# Minibinder edits against a methionyl/leucyl tRNA synthetase domain-containing protein

Target, from unclassified Elusimicrobiota (possibly a single domain of the protein): MFRVEVKCPRCGKSLMDKKHLIDGKPSIAVKLTYAGKNAMLYLSSIYGSYSVRTDLNIPKSKIAGFRCPHCDADLKSTRKCDICNAQMVAFDLKEGGQVQICSRRGCKKHIVEFENPQTELEAFYKSYIKAYGE

Starting minibinder, 75 residues: NEELTEEELRIVKKALSLPGPRLIISEVEDKESGKPLRELEFEYEKDGNPHSVIFRVPEEYFFETLKQIVEVLKQ

Structure prediction before any mutation:
């Protein structure tokens, strides 16, 4: 498993939150919306972890909205989940590339996407070696 | 053991040299063993049409596979 540092694709501000730890690491903090209500959502920054914390109760299998807490941009991507067909949401990786996760409560689908793999993949690899000490 | 072969790395290098390359990394489950696999999908365009090639490696070889790809791209 590896840890990600992410930023908003629209405004570029970091989405990492040191005040809210998930799996012992700073969380990814975003605004979660459902049925006209909103609350903060704190996601694990460990890629592949499904640990989360939020005060907004979303029934299993329902689609939630994800917004940047800084600029209020909709984080919806152009990609549909290949498991459940819900819209994916995207976060930019600090060093290039994107992490995308499914917007449906309970779906485990997530991806990393590089639009410029020849330039982005080395930075991604080096960043994760440093995070895990090898 | 489950690293990409030299032939597979040649395919990766060729795919990434074509127009519009993308790499998508996801997790899938091996249907027979139930073990987690990392799926690497290399997307590219050829003659205006979308194409892809997909490799799957065991989870424990993911970082070594990334290293292989990074090294072949420097050649």
């Amino acid at each position: 498993m590896f840890r990600v540092e992410v930023k908003c694709p629209r405004c570029g501000k970091s989405l990492m939150d040191k005040k809210h730890l998930i799996d012992g690491k700073p969380s990814i903090a975003v605004k979660l919306t459902y049925a006209g209500k909103n609350a903060m959502l704190y996601l694990s920054s460990i890629y592949g972890s499904y640990s989360v914390r939020t005060d907004l109760n979303i029934p299993k299998s329902k689609i939630a909205g994800f917004r940047c807490p800084h600029c209020d941009a909709d984080l919806k991507s152009t990609r549909k989940c290949d498991i459940c067909n819900a819209q994916m949401v995207a976060f930019d990786l600090k060093e290039g590339g994107q992490v995308q996760i499914c917007s449906r409560r309970g779906c485990k689908k997530h991806i990393v996407e590089f639009e410029n793999p020849q330039t982005e993949l080395e930075a991604f690899y080096k960043s994760y070696i440093k995070a895990y000490g090898e | 053991n489950e690293e990409l072969t030299e032939e597979e790395l040649r395919i990766v290098k060729k795919a990434l040299s074509l127009p519009g390359p993308r790499l998508i990394i996801s997790e899938v489950e091996d249907k027979e063993s139930g073990k987690p696999l990392r799926e690497l999908e290399f997307e590219y365009e050829k003659d205006g049409n979308p194409h892809s090639v997909i490799f799957r490696v065991p989870e424990e070889y993911f970082f070594e596979t990334l290293k292989q790809i990074v090294e072949v791209l420097k050649q």

The site on the target combines a strand, His110 to Phe114, with a helical face bearing Leu121, Glu122, Phe124, Tyr125 and Tyr128. Binder strand 1 pairs with that strand through backbone hydrogen bonds, Leu23 to target Phe114 and Ile25 to target Val112, while binder helix 2 lies against the helical face.

All structures and binding effects here are computed, and none is measured. Each mutant is built on and compared with the reference, the best design so far. Residues belong to the binder unless marked as the target's.

## p.Phe62Tyr/p.Phe63Gln

The predicted effect of p.Phe62Tyr/p.Phe63Gln is neutral, so the starting design remains the reference. In helix 2, Phe62 only grazes target Phe2, whereas Tyr62 rests against target Tyr128. Gln63 keeps its predecessor's contact with target Tyr128 and adds Ile129. A ring at 63 seems dispensable, at least beside Tyr62.

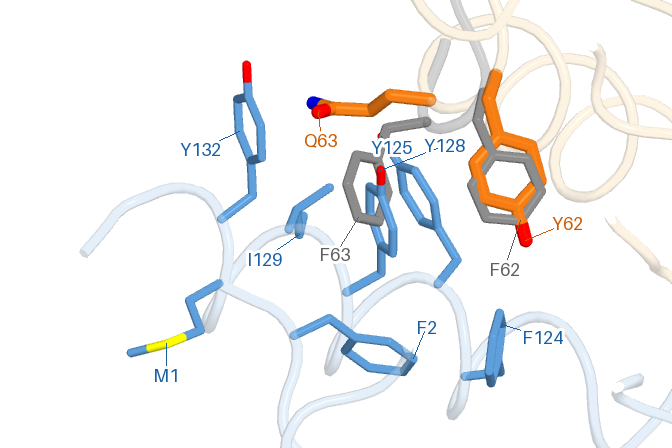
Edits p.Phe62Tyr/p.Phe63Gln, with old side chains gray, new ones orange, and target residues including Phe2, Tyr128 and Ile129 blue. Throughout, dashed lines are the polar contacts of just the one model drawn; the discussion ignores those that don't recur across predictions.

## p.Leu23Met/p.Leu66Tyr

With p.Leu23Met/p.Leu66Tyr, predicted binding is essentially unchanged, and neither edit is kept. Met23 preserves the strand pairing but gives up target Pro117. Tyr66 retains leucine's contacts with target Phe124 and Tyr125, reaches Ile129 and hydrogen-bonds to the backbone of Leu121. Elsewhere in helix 2, Ile69 and Leu73 lose their packing, so gains and losses may cancel.

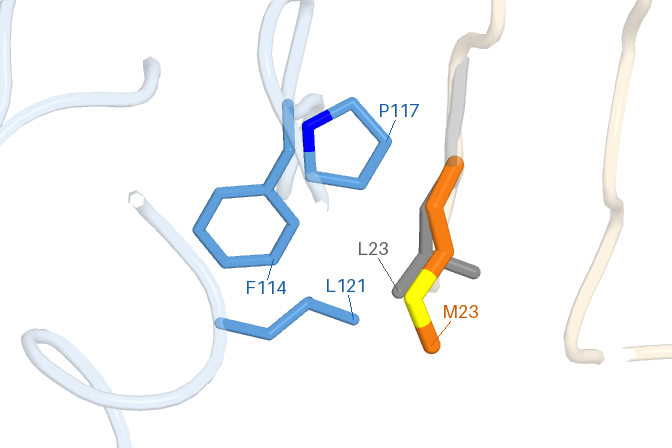
Edit p.Leu23Met beside target Phe114, Pro117 and Leu121.

## p.Leu16Glu/p.Pro21Ala/p.Glu27Ser

The mutant p.Leu16Glu/p.Pro21Ala/p.Glu27Ser has a strongly negative predicted effect and is discarded. It cannot be placed reliably on the target. In the reference, Leu16 of helix 1 sits against target Pro117 and makes a backbone hydrogen bond to Gln118, while loop residue Pro21 and strand residue Glu27 make only glancing contact. A charge replacing leucine's nonpolar packing is a plausible cause, though losing proline's rigidity could also matter.

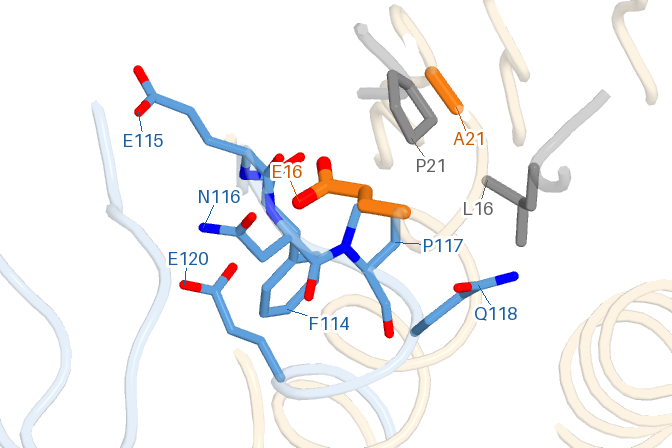
Edits p.Leu16Glu/p.Pro21Ala, laid onto the reference pose, near target Phe114, Glu115, Pro117 and Gln118.

## p.Glu3Met/p.Val70Ile

For p.Glu3Met/p.Val70Ile the predicted effect is positive, and this mutant becomes the reference. Val70 in helix 2 touches target Leu121 and Glu122, and isoleucine, one carbon larger, also reaches Tyr125. Phe63 shifts from target Tyr128 to Ile129, and Leu66 leaves target Phe124. Loop position 3 has no lasting contact either way. Fuller packing at 70 is the likelier explanation, but the edits are not tested separately.

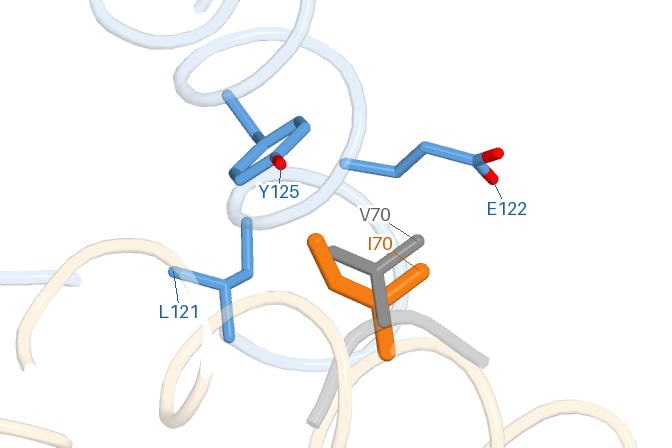
Edit p.Val70Ile with target Leu121, Glu122 and Tyr125.

## p.Leu23Trp/p.Leu73Lys

A strongly negative effect is predicted for p.Leu23Trp/p.Leu73Lys, which is dropped. No trustworthy bound arrangement emerges. Leu23 normally nestles among target Phe114, Pro117 and Leu121, where tryptophan may be too bulky although flexible methionine is tolerated. Lys73 also brings a charge to where leucine meets target Gln118, so either edit could be responsible.

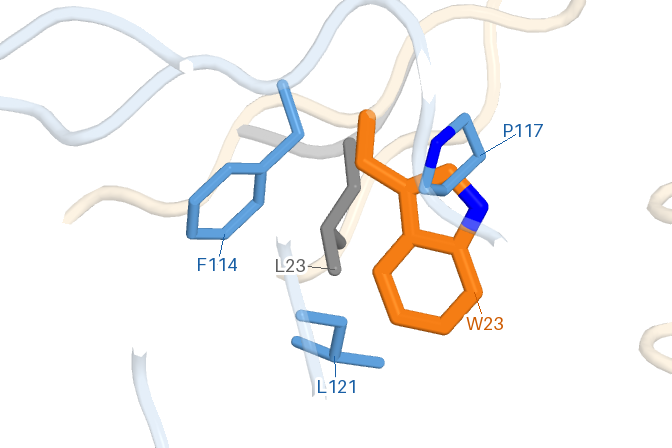
Edit p.Leu23Trp among target Phe114, Pro117 and Leu121.

## p.Ile25Trp/p.Phe63Leu/p.Ile70Phe

The predicted effect of p.Ile25Trp/p.Phe63Leu/p.Ile70Phe is strongly negative, and the reference stands. Trp25 keeps the backbone pairing, hydrogen-bonds to target Tyr47 and presses against Val112, Phe114, Leu121 and Phe124. Leu63 touches target Phe2 and Ile129. However, Phe70 loses target Leu121, Leu66 loses target Tyr125, and the salt bridge from Lys74 to target Glu122 breaks. The added rings may push helix 2 out of place.

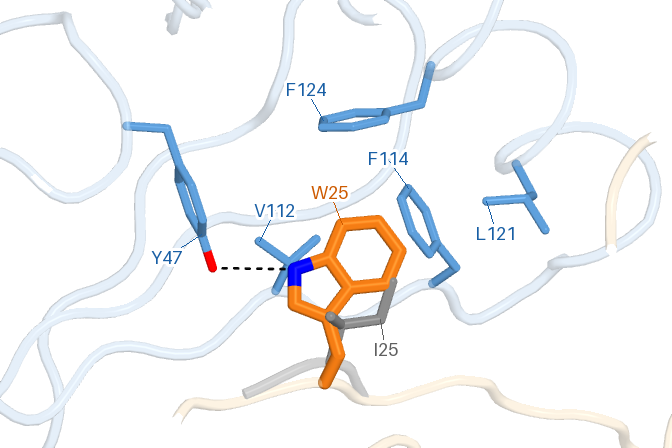
Edit p.Ile25Trp with target Tyr47, Val112, Phe114, Leu121 and Phe124.

## p.Ile24Phe/p.Ile25Gln/p.Lys74Tyr

Combining p.Ile24Phe/p.Ile25Gln/p.Lys74Tyr is strongly negative for predicted binding, and nothing carries forward. Like isoleucine, Phe24 covers target Arg79, Ile111 and Glu113. Gln25 adds hydrogen bonds to target Tyr47, while Tyr74 replaces the salt bridge to target Glu122 with a hydrogen bond and packing. The lost charge pair, or the cost of burying an amide, may outweigh the new bonds.

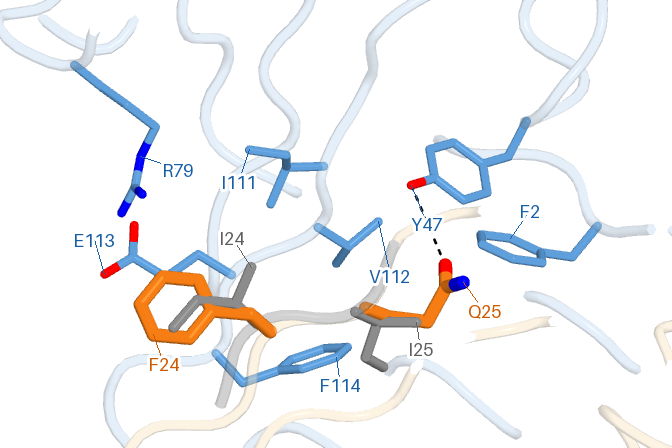
Edits p.Ile24Phe/p.Ile25Gln near target Tyr47, Arg79, Ile111, Val112 and Glu113.

## p.Arg38His/p.Ile69Gln

The pair p.Arg38His/p.Ile69Gln has a negative predicted effect and is set aside. Arg38 in strand 2 brushes target Tyr47, whereas histidine makes no stable contact. Gln69 still lies against target Leu121, but a polar amide probably suits that nonpolar partner less well than isoleucine does.

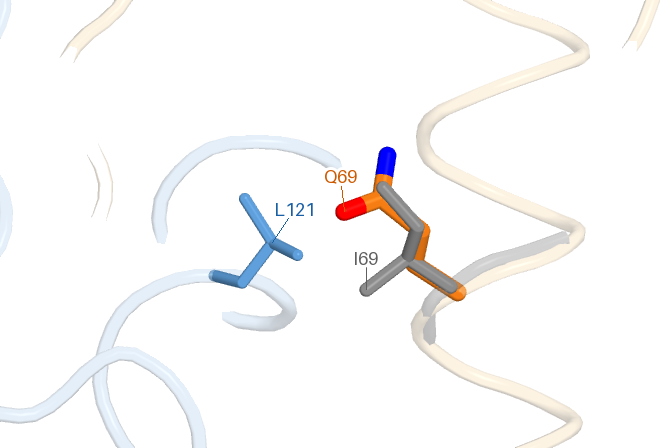
Edit p.Ile69Gln beside target Leu121.

## p.Ser26Asp/p.Glu43Ile/p.Leu73Val

Little changes in predicted binding with p.Ser26Asp/p.Glu43Ile/p.Leu73Val, so the reference stays. Ser26 hardly engages the target. Asp26 forms a salt bridge with target Lys109 and touches Ile111, but also approaches the like charge of Asp82. Ile43 in strand 2 forfeits a salt bridge with target Arg79, and Val73 keeps the contact with target Gln118. The electrostatic changes may balance.

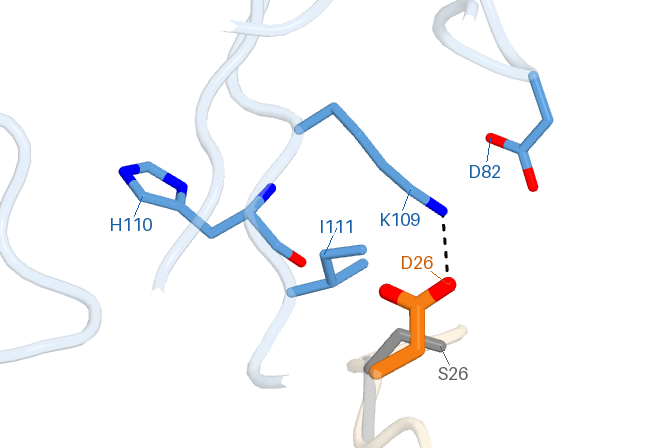
Edit p.Ser26Asp with target Asp82, Lys109, His110 and Ile111.

## p.Leu16Val/p.Leu66Met

The predicted effect is neutral for p.Leu16Val/p.Leu66Met, which is not retained. Val16 leans on target Gln118, losing the backbone hydrogen bond there and the contact with Pro117. Met66 spreads over target Leu121, Phe124 and Tyr125, where leucine meets only Tyr125. Both positions appear to accept other nonpolar side chains.

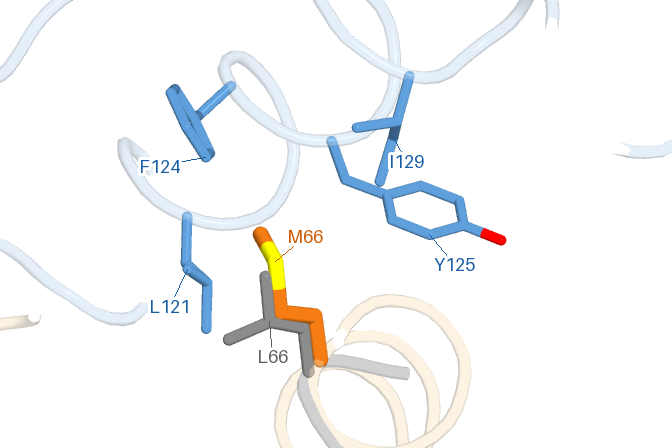
Edit p.Leu66Met near target Leu121, Phe124, Tyr125 and Ile129.

## p.Ile24Asn/p.Ile70His

Prediction gives p.Ile24Asn/p.Ile70His a strongly negative effect, and it is rejected. Asn24 only skims target Arg79, Ile111 and Glu113, which isoleucine covers. His70 keeps target Tyr125 but loses Leu121 and Glu122, and the Lys74 salt bridge disappears. More polar side chains seem to loosen the packing of strand and helix together.

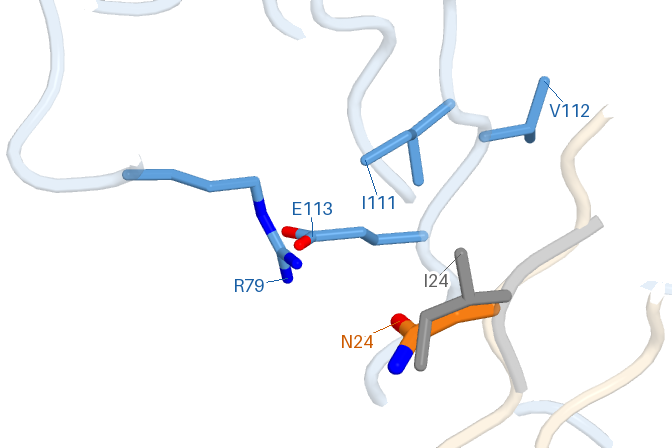
Edit p.Ile24Asn with target Arg79, Ile111, Val112 and Glu113.

## p.Ile25Thr/p.Ile70Val

The mutant p.Ile25Thr/p.Ile70Val is predicted to be neutral and is not adopted. Thr25, branched like isoleucine, keeps the backbone bond to target Val112 and adds packing there, while Ser26 gains a hydrogen bond to target Lys109. Returning to Val70 loses target Tyr125. Gains along the strand may offset thinner helix packing.

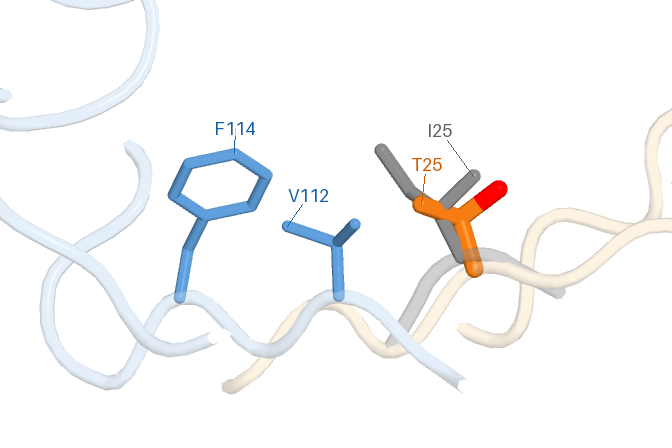
Edit p.Ile25Thr beside target Val112 and Phe114.

## p.Leu16Met/p.Ile25Val

No appreciable effect is predicted for p.Leu16Met/p.Ile25Val, leaving the reference in place. Met16 has only a light touch on target Pro117 and Gln118, while Val25 preserves the backbone bond to target Val112. Phe63 and Leu66 gain contacts with the target's aromatic rings, perhaps compensating for the loss at 16.

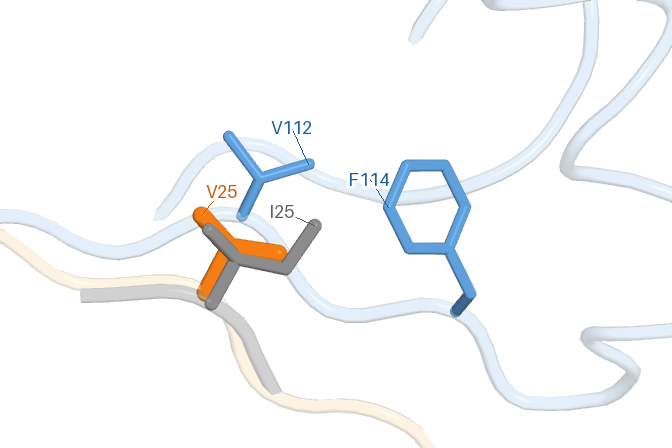
Edit p.Ile25Val beside target Val112 and Phe114.

## p.Met3Ile/p.Arg38Met

For p.Met3Ile/p.Arg38Met the predicted effect is neutral, and the reference is unchanged. Position 3 still has no persistent contact, and Met38 grazes target Tyr47 as arginine does, consistent with both positions being peripheral.

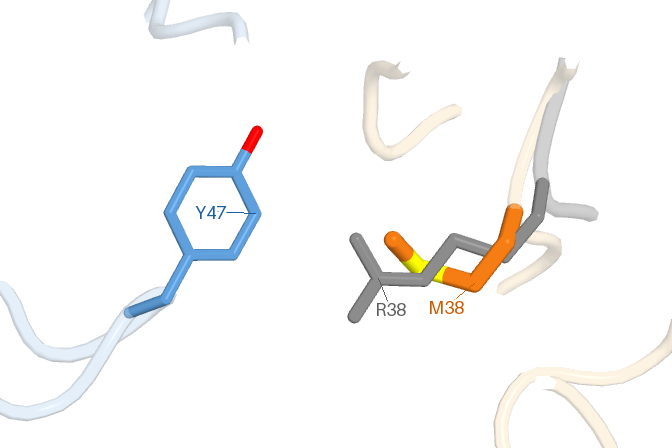
Edit p.Arg38Met near target Tyr47.

## p.Leu18Met/p.Ile25Val/p.Arg38Met

The predicted effect of p.Leu18Met/p.Ile25Val/p.Arg38Met is positive, and all three edits enter the reference. Loop position 18 makes no regular contact before or after, Val25 keeps the backbone bond to target Val112, and Met38 only brushes target Tyr47. Farther away, Phe63 exchanges target Ile129 for Phe2, Phe124 and Tyr125, while Leu66 and Ile69 each shed a contact.

The edited residues' own contacts do not explain the gain, which may come from repacking around Phe63. Val25 and Met38 each appear in neutral mutants, so either Met18 or the combination could matter.

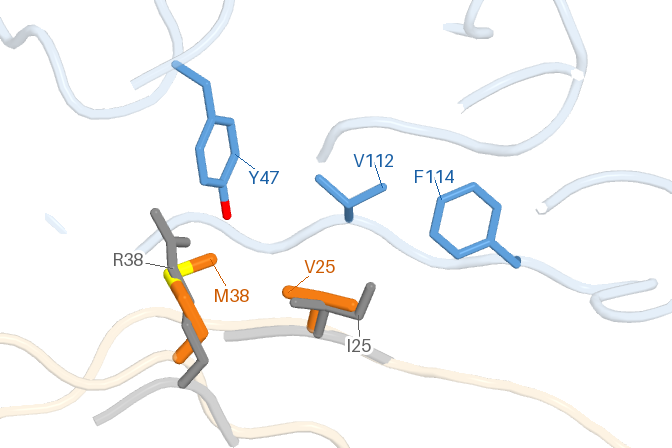
Edits p.Ile25Val/p.Arg38Met with target Tyr47, Val112 and Phe114.

## p.Ile24Trp/p.Leu66Tyr/p.Ile70Lys

With p.Ile24Trp/p.Leu66Tyr/p.Ile70Lys the predicted effect is strongly negative, and the edits are dropped. The mutant finds no dependable position on the target. In the reference, Ile24 covers target Ile111 and Glu113, Leu66 meets target Phe124, and Ile70 fits against target Leu121, Glu122 and Tyr125. Tyr66 is tolerated in an earlier mutant, making bulk at 24 or charge at 70 the likelier cause.

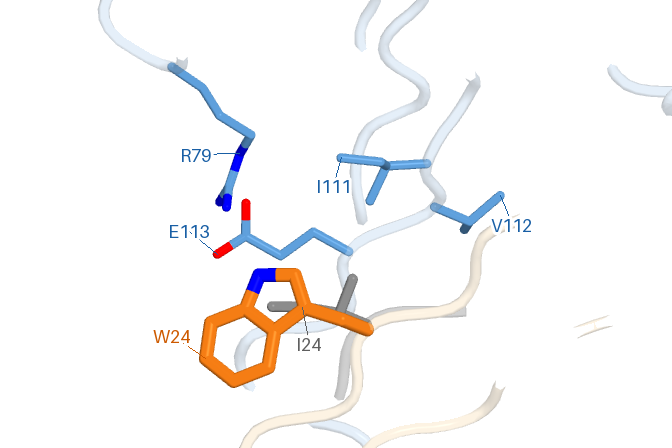
Edit p.Ile24Trp with target Arg79, Ile111, Val112 and Glu113.

## p.Glu3Met/p.Leu18Met/p.Ile25Val/p.Arg38Met/p.Val70Ile

The best design overall carries these five edits, with a positive predicted effect relative to the start and a confidently modelled interface.

Final sequence: NEMLTEEELRIVKKALSMPGPRLIVSEVEDKESGKPLMELEFEYEKDGNPHSVIFRVPEEYFFETLKQIIEVLKQ

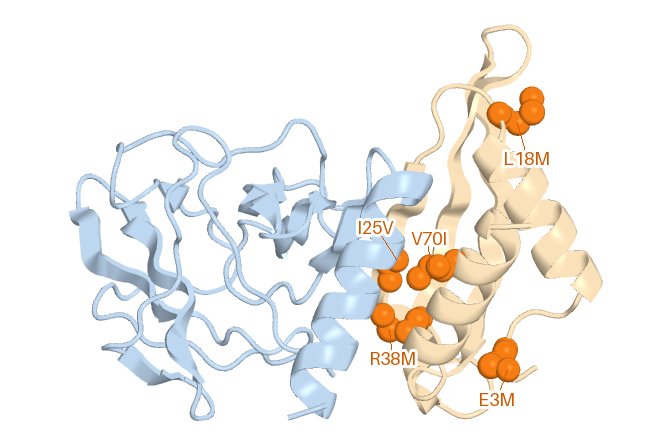
The whole final complex, with the target pale blue, the binder pale orange and side chains that differ from the start as orange spheres.

## What this target wants from a binder

The predictions favor a strand paired with target Val112 and Phe114 and carrying moderately sized side chains: leucine or methionine at 23, isoleucine at 24, and branched valine, isoleucine or threonine at 25. Beside it, they favor a largely nonpolar helix face, with Ile70 against target Leu121 and Tyr125, and Phe62, Phe63 and Leu66 against the target's aromatic rings.

Around this core, the best model keeps nonpolar Leu16 and Leu73 by target Pro117 and Gln118. Positive charges meet the target's glutamates, with Arg22 bridging to target Glu113 and Glu115, and Lys74 to target Glu122.

The predictions disfavor mutants with large rings at 23 to 25 or 70, a charge at 16 or 70, polar replacements at 24, 69 or 70, or glutamine at 25 alongside the loss of Lys74. These warnings are inferred from combined edits. Extra contacts are not enough in themselves, particularly when existing packing or salt bridges are given up.